# Mutations in a minibinder against ParE

The target was the plasmid stabilization protein ParE from Alphaproteobacteria.

Target sequence: MTWRLTKAANADLVRILRESKKLFGAVRAAAYGREFRAAFDFLAEHPRAARERRDLSPPVRLHPVRSHVIVYVVDESDDVAVVRIRHAREDWIVNPV

Starting binder sequence: MDELLEELKRMFERVEKGKVSSPELERFLERLEKILEKAPDDDEYFSREFLQVLFEIFEKMAA

Structure prediction before any mutation:
């Protein structure tokens, strides 16, 4: 099983790492990138580790990484599709994607 | 997609050679972000190679 990111999720990640570098420097931004990579790899191994939030529209699964949340779905091949990466304190409950 | 990956690889090569300042990288990443945001939000996905190169740029800037 593998993971992949939509264009929107890639844009989210670029913004997150760029802002992290701007605020905290390159060393901390690189560490954050490593944590995202580890989280993607973990989800590929355990795609259903997070329960599906059917109370959200559309239904998605949520996996936290520090102050952010990976918003993903599992496709019919058990592959992980990351659709957004949202800040944990944003209104992702209203617009998860 | 192949074009964005090639641009990212070229940026990495310049970073590896020490030819890129932090402000220059910031402007490049802002442009990349906007290109990705303006593309239709369909289910088109980027390869893991794209993200691997992105992560390596940040690693090299940290070194």
């Amino acid at each position: 099983m593998t993971w992949r990111l939509t264009k929107a999720a890639n844009a989210d990640l670029v913004r997150i790492l760029r802002e992290s570098k701007k605020l905290f420097g390159a060393v901390r931004a690189a560490a954050y990138g490593r944590e995202f990579r580890a989280a993607f790899d973990f989800l590929a191994e355990h795609p259903r580790a997070a329960r599906e939030r059917r109370d959200l529209s559309p239904p998605v699964r949520l996996h936290p990484v520090r102050s952010h949340v990976i918003v993903y779905v599992v496709d019919e091949s058990d592959d992980v599709a990351v659709v957004r990466i949202r800040h944990a304190r944003e209104d992702w409950i209203v617009n998860p994607v | 997609m192949d074009e964005l990956l090639e641009e990212l690889k070229r940026m990495f090569e310049r970073v590896e050679k020490g030819k890129v300042s932090s402000p220059e990288l910031e402007r490049f990443l802002e442009r990349l972000e906007k290109i990705l945001e303006k593309a239709p939000d369909d289910d088109e996905y980027f390869s893991r190679e794209f993200l691997q190169v992105l992560f390596e740029i940040f690693e090299k800037m940290a070194a």

All structures and binding effects described here, however plausible, were computed rather than measured.

1. The mutant L29W/D41I/R48F was predicted to bind much more weakly than the starting design, which remained the current lead. In binder helix 2, L29 had touched ParE V14 and R18, whereas tryptophan reached only R18, and nearby contacts with ParE K21 and R15 were lost. Binder I41 only grazed the target, and F48 lay against ParE W3 as the arginine had. The bulky indole may have fitted poorly, but its effect could not be separated from the others.

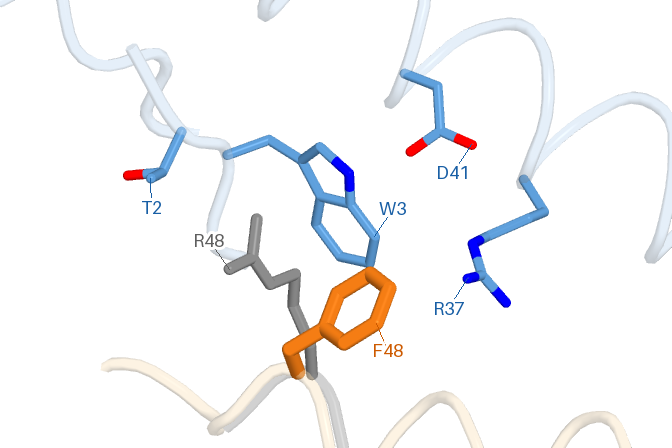
R48F beside ParE T2, W3 and R37, with the old side chain in gray, the new one in orange and target residues in blue. Dashes in these pictures mark polar contacts in a single prediction; the text counts only contacts that most of the models share.

2. With K34R/Y45L/F46I, predicted binding was stronger, and this mutant became the current lead. In the binder loop, L45 kept the tyrosine's contacts with ParE R4, L5, T6 and A81 and added a backbone hydrogen bond to R4. Binder I46 preserved the main-chain pairing with ParE L5, while binder R34 made no lasting contact. Aliphatic side chains may let the loop settle more closely against the target strand, although no mutation was tested alone.

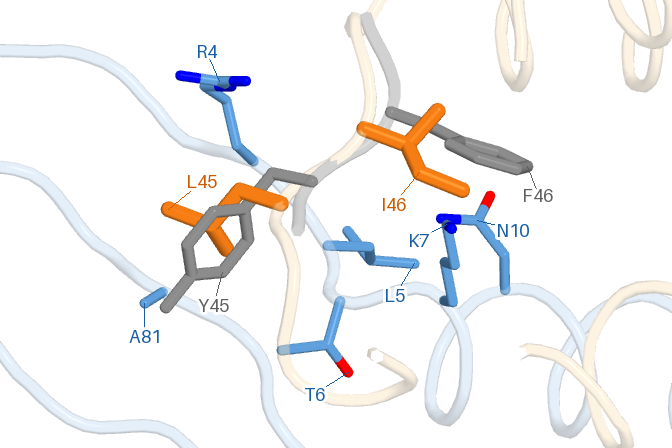
Y45L and F46I with ParE R4, L5, T6, K7, N10 and A81.

3. D41W left predicted binding about the same and was not kept. The loop aspartate had only brushed ParE K7, whereas tryptophan reached ParE P58, V83 and V97. Binder D43 gained a salt bridge to ParE K7, but binder E44 lost its backbone hydrogen bond to that residue, so gains and losses may have cancelled.

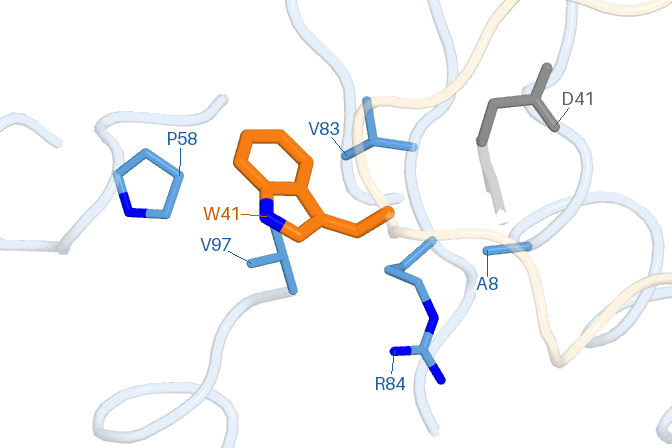
D41W near ParE P58, V83 and V97, with the old binder laid onto the new pose.

4. F55Y was strongly disfavored by the calculation. In binder helix 3, tyrosine met the same ParE residues as phenylalanine (L13, L17, G33 and R37), but binder L51 lost its contacts with ParE N10 and L13. The added hydroxyl was probably hard to accommodate in this largely nonpolar site, where it would shed water without an evident hydrogen-bond partner.

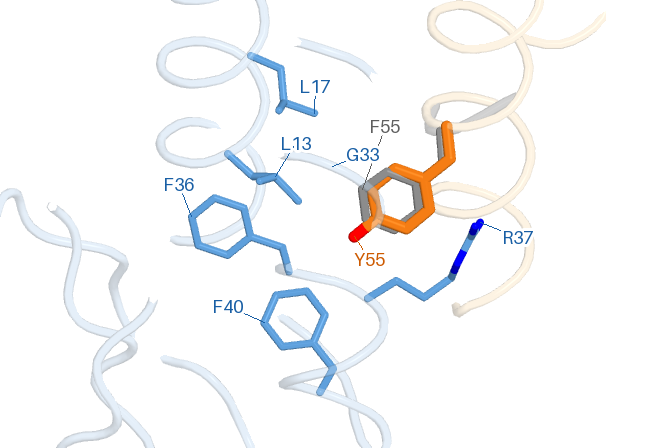
F55Y among ParE L13, L17, G33, F36, R37 and F40.

5. The modelled interface neither improved nor deteriorated with D41S/L51P/F55A, and the current lead was retained. Binder P51 held ParE W3 and L5 but not N10 or L13, A55 touched only ParE R37, and S41 stayed peripheral. Binder L54 gained contacts with ParE L13 and L17, which may have compensated for the smaller side chains. The ring at position 55 was thus dispensable in this combination.

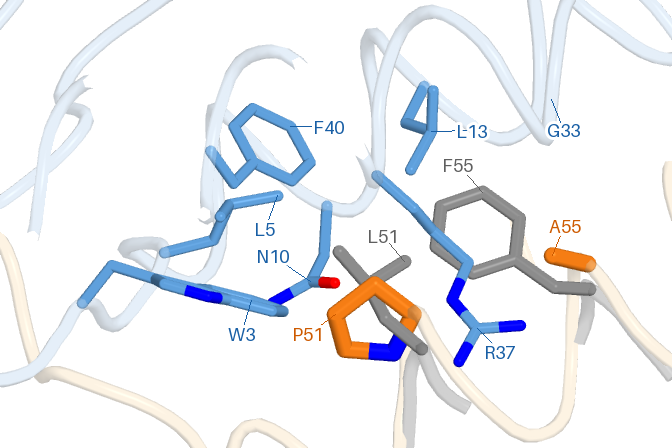
L51P and F55A with ParE W3, L5, L13 and R37.

6. L29Q was expected to be a much weaker binder. Glutamine stayed against ParE R18 but gave up the leucine's contact with ParE V14. Binder S22 and L25 also disengaged from ParE K21, and the loop lost its hydrogen bond to ParE R4. A polar amide seems poorly suited to lie between a valine and the aliphatic stem of an arginine.

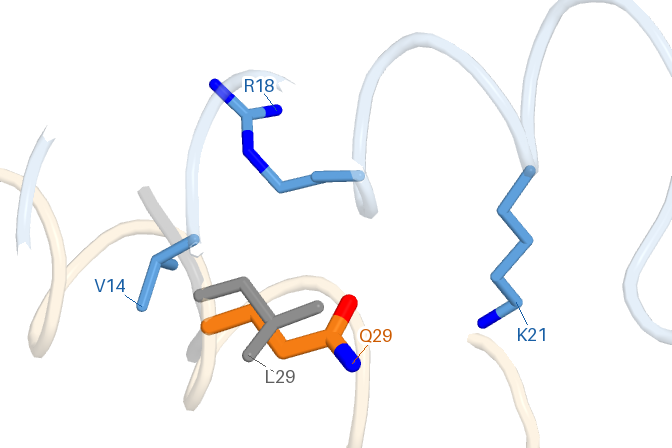
L29Q beside ParE V14, R18 and K21.

7. For A39K/F55V/E59A, predicted binding was weaker. Binder V55 reached only ParE G33, A59 could not form the glutamate's salt bridge with ParE R34, and K39 scarcely met ParE K7, on which the alanine had rested. Because a small residue at 55 had been tolerated in mutant 5, the lost charge pair is a plausible contributor, though it was not isolated.

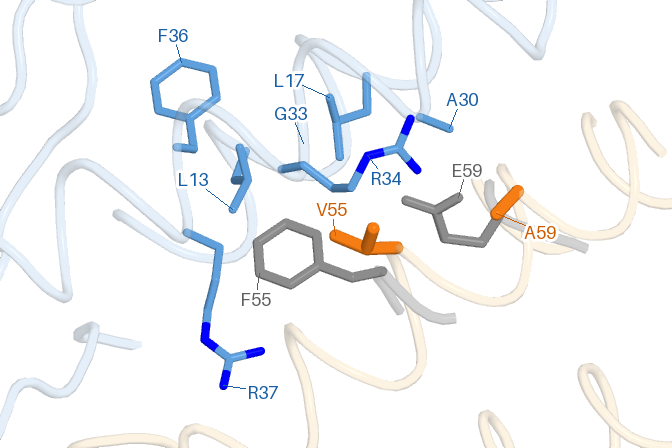
F55V and E59A with ParE L13, L17, G33 and R34.

8. L36V/R48V/F55E made the modelled interface deteriorate sharply. Binder E55 formed a salt bridge with ParE R37 and a hydrogen bond to the backbone of ParE R34, but left the target's L13 and L17. Binder V36 no longer reached ParE K7, V48 remained on ParE W3, and the binder shifted as a whole. The new polar contacts apparently did not make up for the disturbed packing and the lost backbone bond between binder E44 and ParE K7.

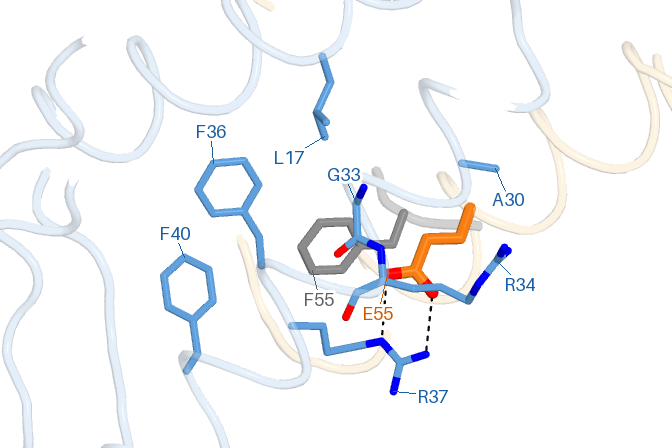
F55E near ParE L17, G33, R34 and R37.

9. The calculation disfavored R48L. Leucine still rested on ParE W3, but binder L45 lost its hydrogen bond to ParE R4, and binder L51 parted from ParE L13. A long cationic side chain may suit the tryptophan ring better than a branched hydrocarbon does, although the contacts at position 48 did not themselves explain the result.

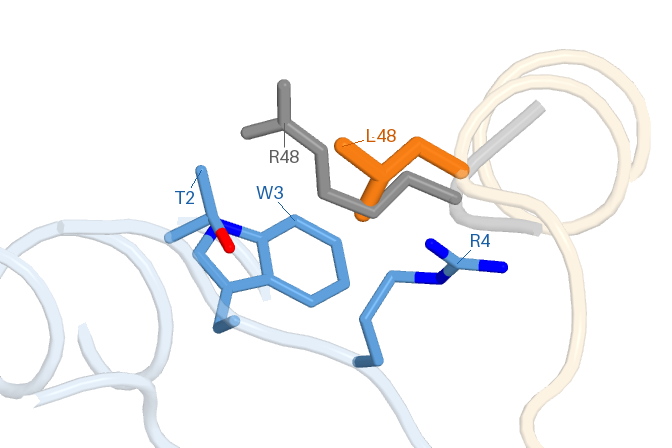
R48L beside ParE T2, W3 and R4.

10. E44V/M61A/A62T gave much weaker predicted binding. Binder E44 had held ParE K7 through both a salt bridge and a backbone hydrogen bond, and valine kept only a packing contact. Less changed at the end of helix 3, where binder A61 was marginal and T62 touched ParE A26 and V27 as the alanine had. The looser hold on K7 is the most visible candidate for the decline, but the other mutations may have contributed.

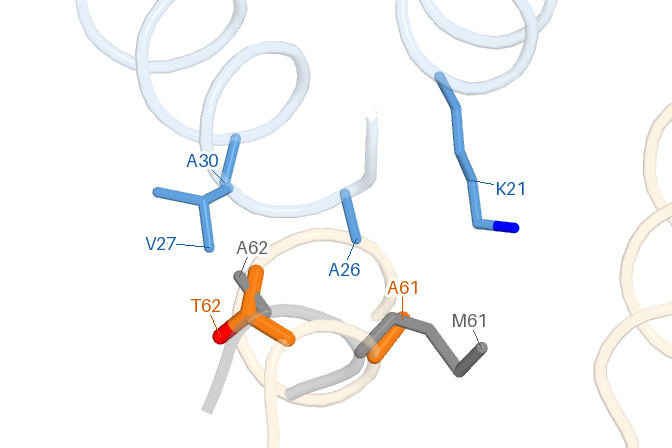
A62T and M61A with ParE K21, A26, V27 and A30.

11. Q52R/E59Q/M61L was expected to be a weaker binder than the current lead. Binder Q59 lost the salt bridge to ParE R34, and R52 lost the glutamine's slight contact with ParE R37, while L61 settled against ParE K21. Removing an acid and adding a base near these target arginines was probably electrostatically unfavorable.

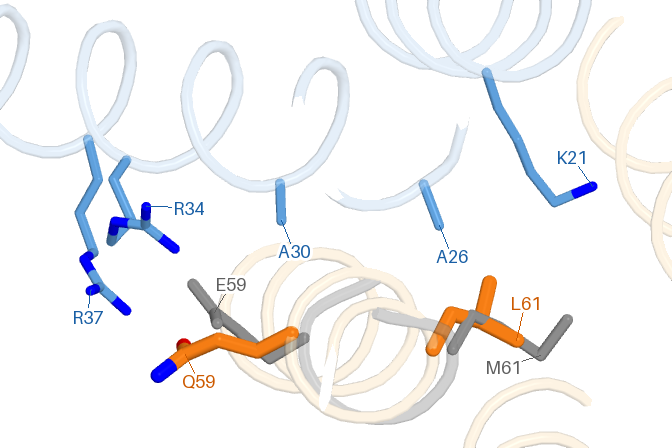
E59Q and M61L near ParE K21, A30, R34 and R37.

12. Predicted binding was essentially unchanged by L25F/E26D/D43N, which was not carried forward. Binder F25 lay against ParE K21 as the leucine had, and N43 remained at the margin. The shorter acid at binder position 26 exchanged its salt bridge with ParE R18 for one with K21, suggesting that this basic patch offers alternative partners.

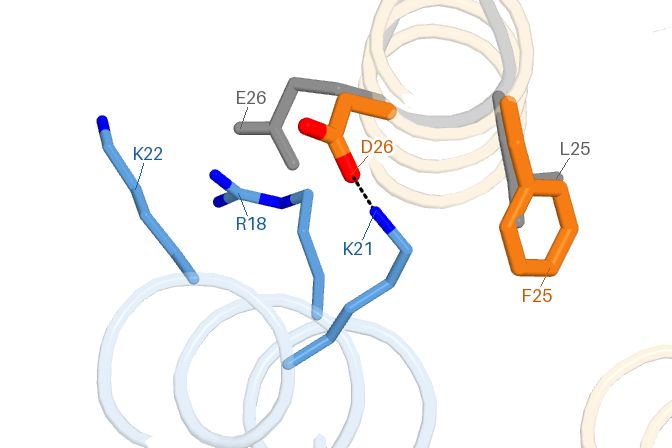
E26D and L25F with ParE R18, K21 and K22.

13. E33Q improved the modelled interface and joined K34R/Y45L/F46I in the current lead. Glutamine replaced the salt bridge to ParE R18 with a hydrogen bond, stayed against ParE R15 and picked up ParE V14, which binder L29 no longer touched. Binder E26 gained a salt bridge to ParE K22. A neutral amide may sit more comfortably than a carboxylate beside the nonpolar valine while still engaging the arginine.

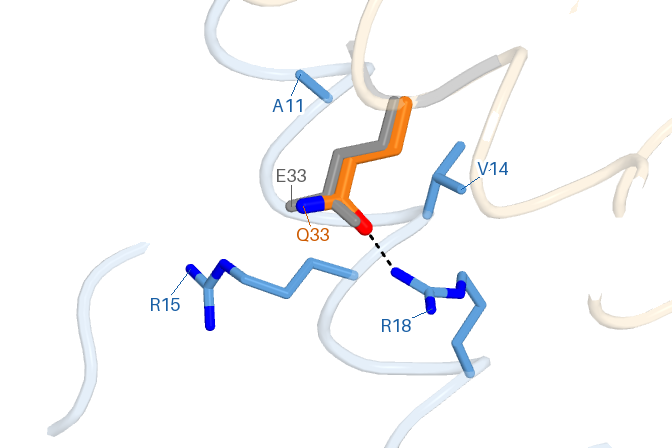
E33Q among ParE A11, V14, R15 and R18.

14. L29V/D43Q/L51F was disfavored relative to the new lead. Binder F51 gained ParE R37 but lost the leucine's contacts with ParE L5 and N10, while V29 kept ParE R18 and Q43 only skimmed the target. The hydrogen bond from binder S22 to ParE K21 also disappeared. Altering the shape of either leucine may have changed how the helices were seated.

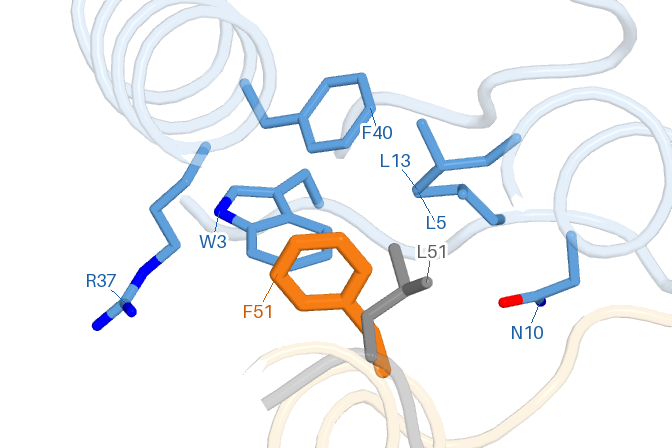
L51F with ParE W3, L5, N10, L13, R37 and F40.

15. The calculation was indifferent to D42P/R48K/E59D, so the current lead stood. Binder P42 retained the backbone hydrogen bonds with ParE K7 and A8, and K48 stayed on ParE W3 while hydrogen bonding to T2. Binder D59 paired with ParE R37 as well as R34, whereas binder D41 lost its salt bridge to ParE K7. Preserving the main-chain contacts and the charges at 48 and 59 may account for the tolerance.

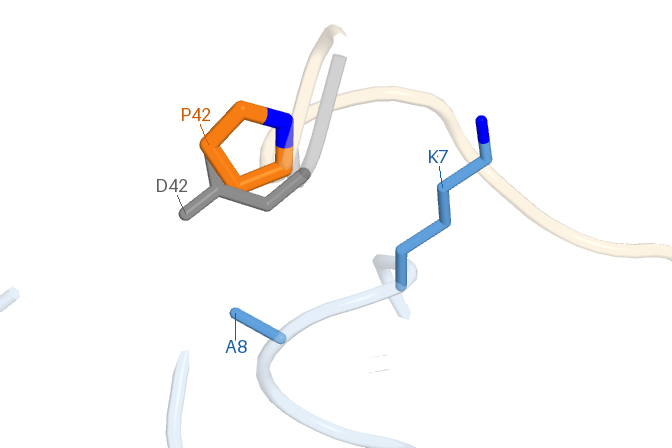
D42P beside ParE K7 and A8.

16. With L29I/L36Y/E59W, predicted binding was far weaker. In the current lead, these binder positions had contacted ParE R18, the K7, N10 and A11 patch, and R34, respectively. The mutant could not be placed reliably on the target, so no new contacts could explain the result. Crowding by the aromatic rings and loss of the acid are possible causes.

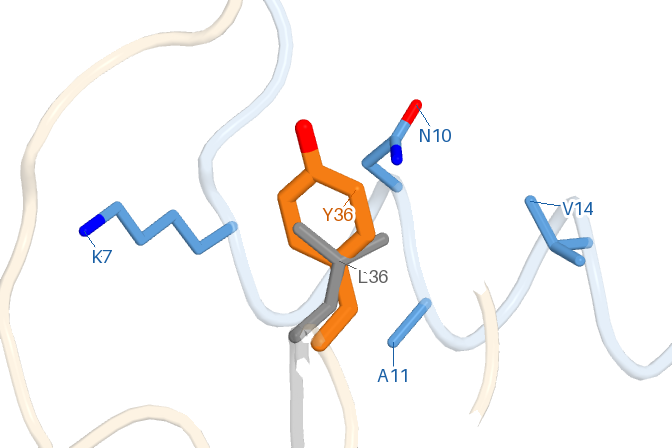
L36Y near ParE K7, N10, A11 and V14.

17. E59D alone made no appreciable difference to predicted binding and was not adopted. Aspartate gave up the glutamate's packing against ParE R34 but kept the salt bridge. Charge therefore seems to matter more here than length, consistent with the decline of every mutant that included a neutral residue at this position.

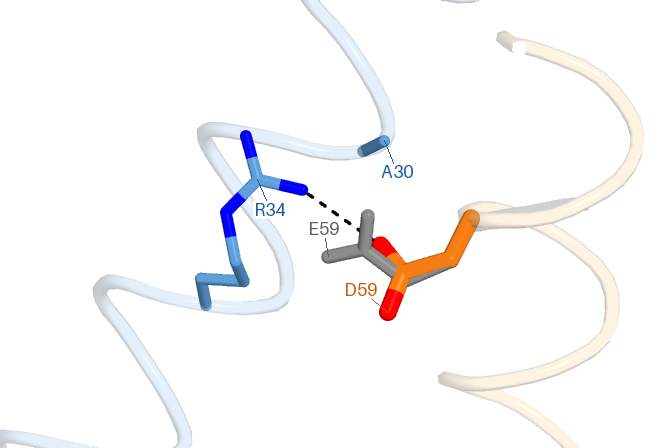
E59D beside ParE A30 and R34.

The best design overall was mutant 13, carrying E33Q/K34R/Y45L/F46I. Its interface was modelled with confidence, and it was expected to be a much stronger binder than the starting design.

Final binder sequence: MDELLEELKRMFERVEKGKVSSPELERFLERLQRILEKAPDDDELISREFLQVLFEIFEKMAA

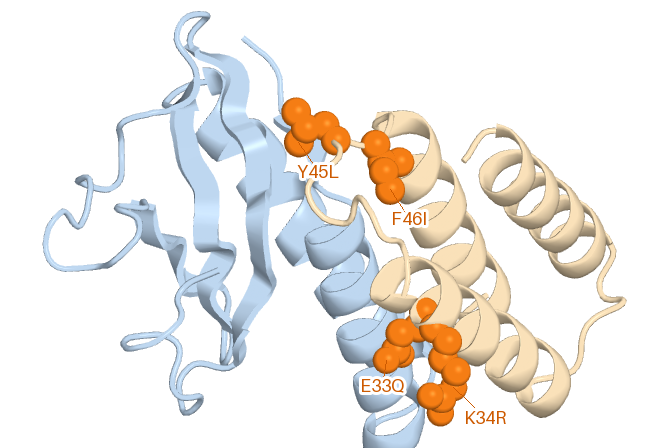
The final complex, with ParE in pale blue, the binder in pale orange and the side chains that differ from the start as orange spheres.

The predictions favor a binder that lays nonpolar side chains along ParE W3, L5, L13, V14 and L17 and meets the surrounding basic residues with acids or hydrogen-bonding groups. In binder helix 2, this means leucines at 29 and 36, an acid at 26, and glutamine rather than glutamate at 33. In the binder loop, the calculation favors backbone hydrogen bonds along ParE R4 to A8, with E44 paired to ParE K7; aliphatic L45 and I46 were favored as part of a combined change. In helix 3, the preferred binder residues are a long basic side chain at 48 against ParE W3, leucine at 51, phenylalanines at 55 and 58, and either acid at 59 opposite ParE R34.

Single mutations argue against glutamine at binder position 29, leucine at 48 and tyrosine at 55. Combined mutations suggest, less directly, avoiding a charge at 55, bulky aromatics at 29, 36 or 51, and removal of the acids at 44 and 59.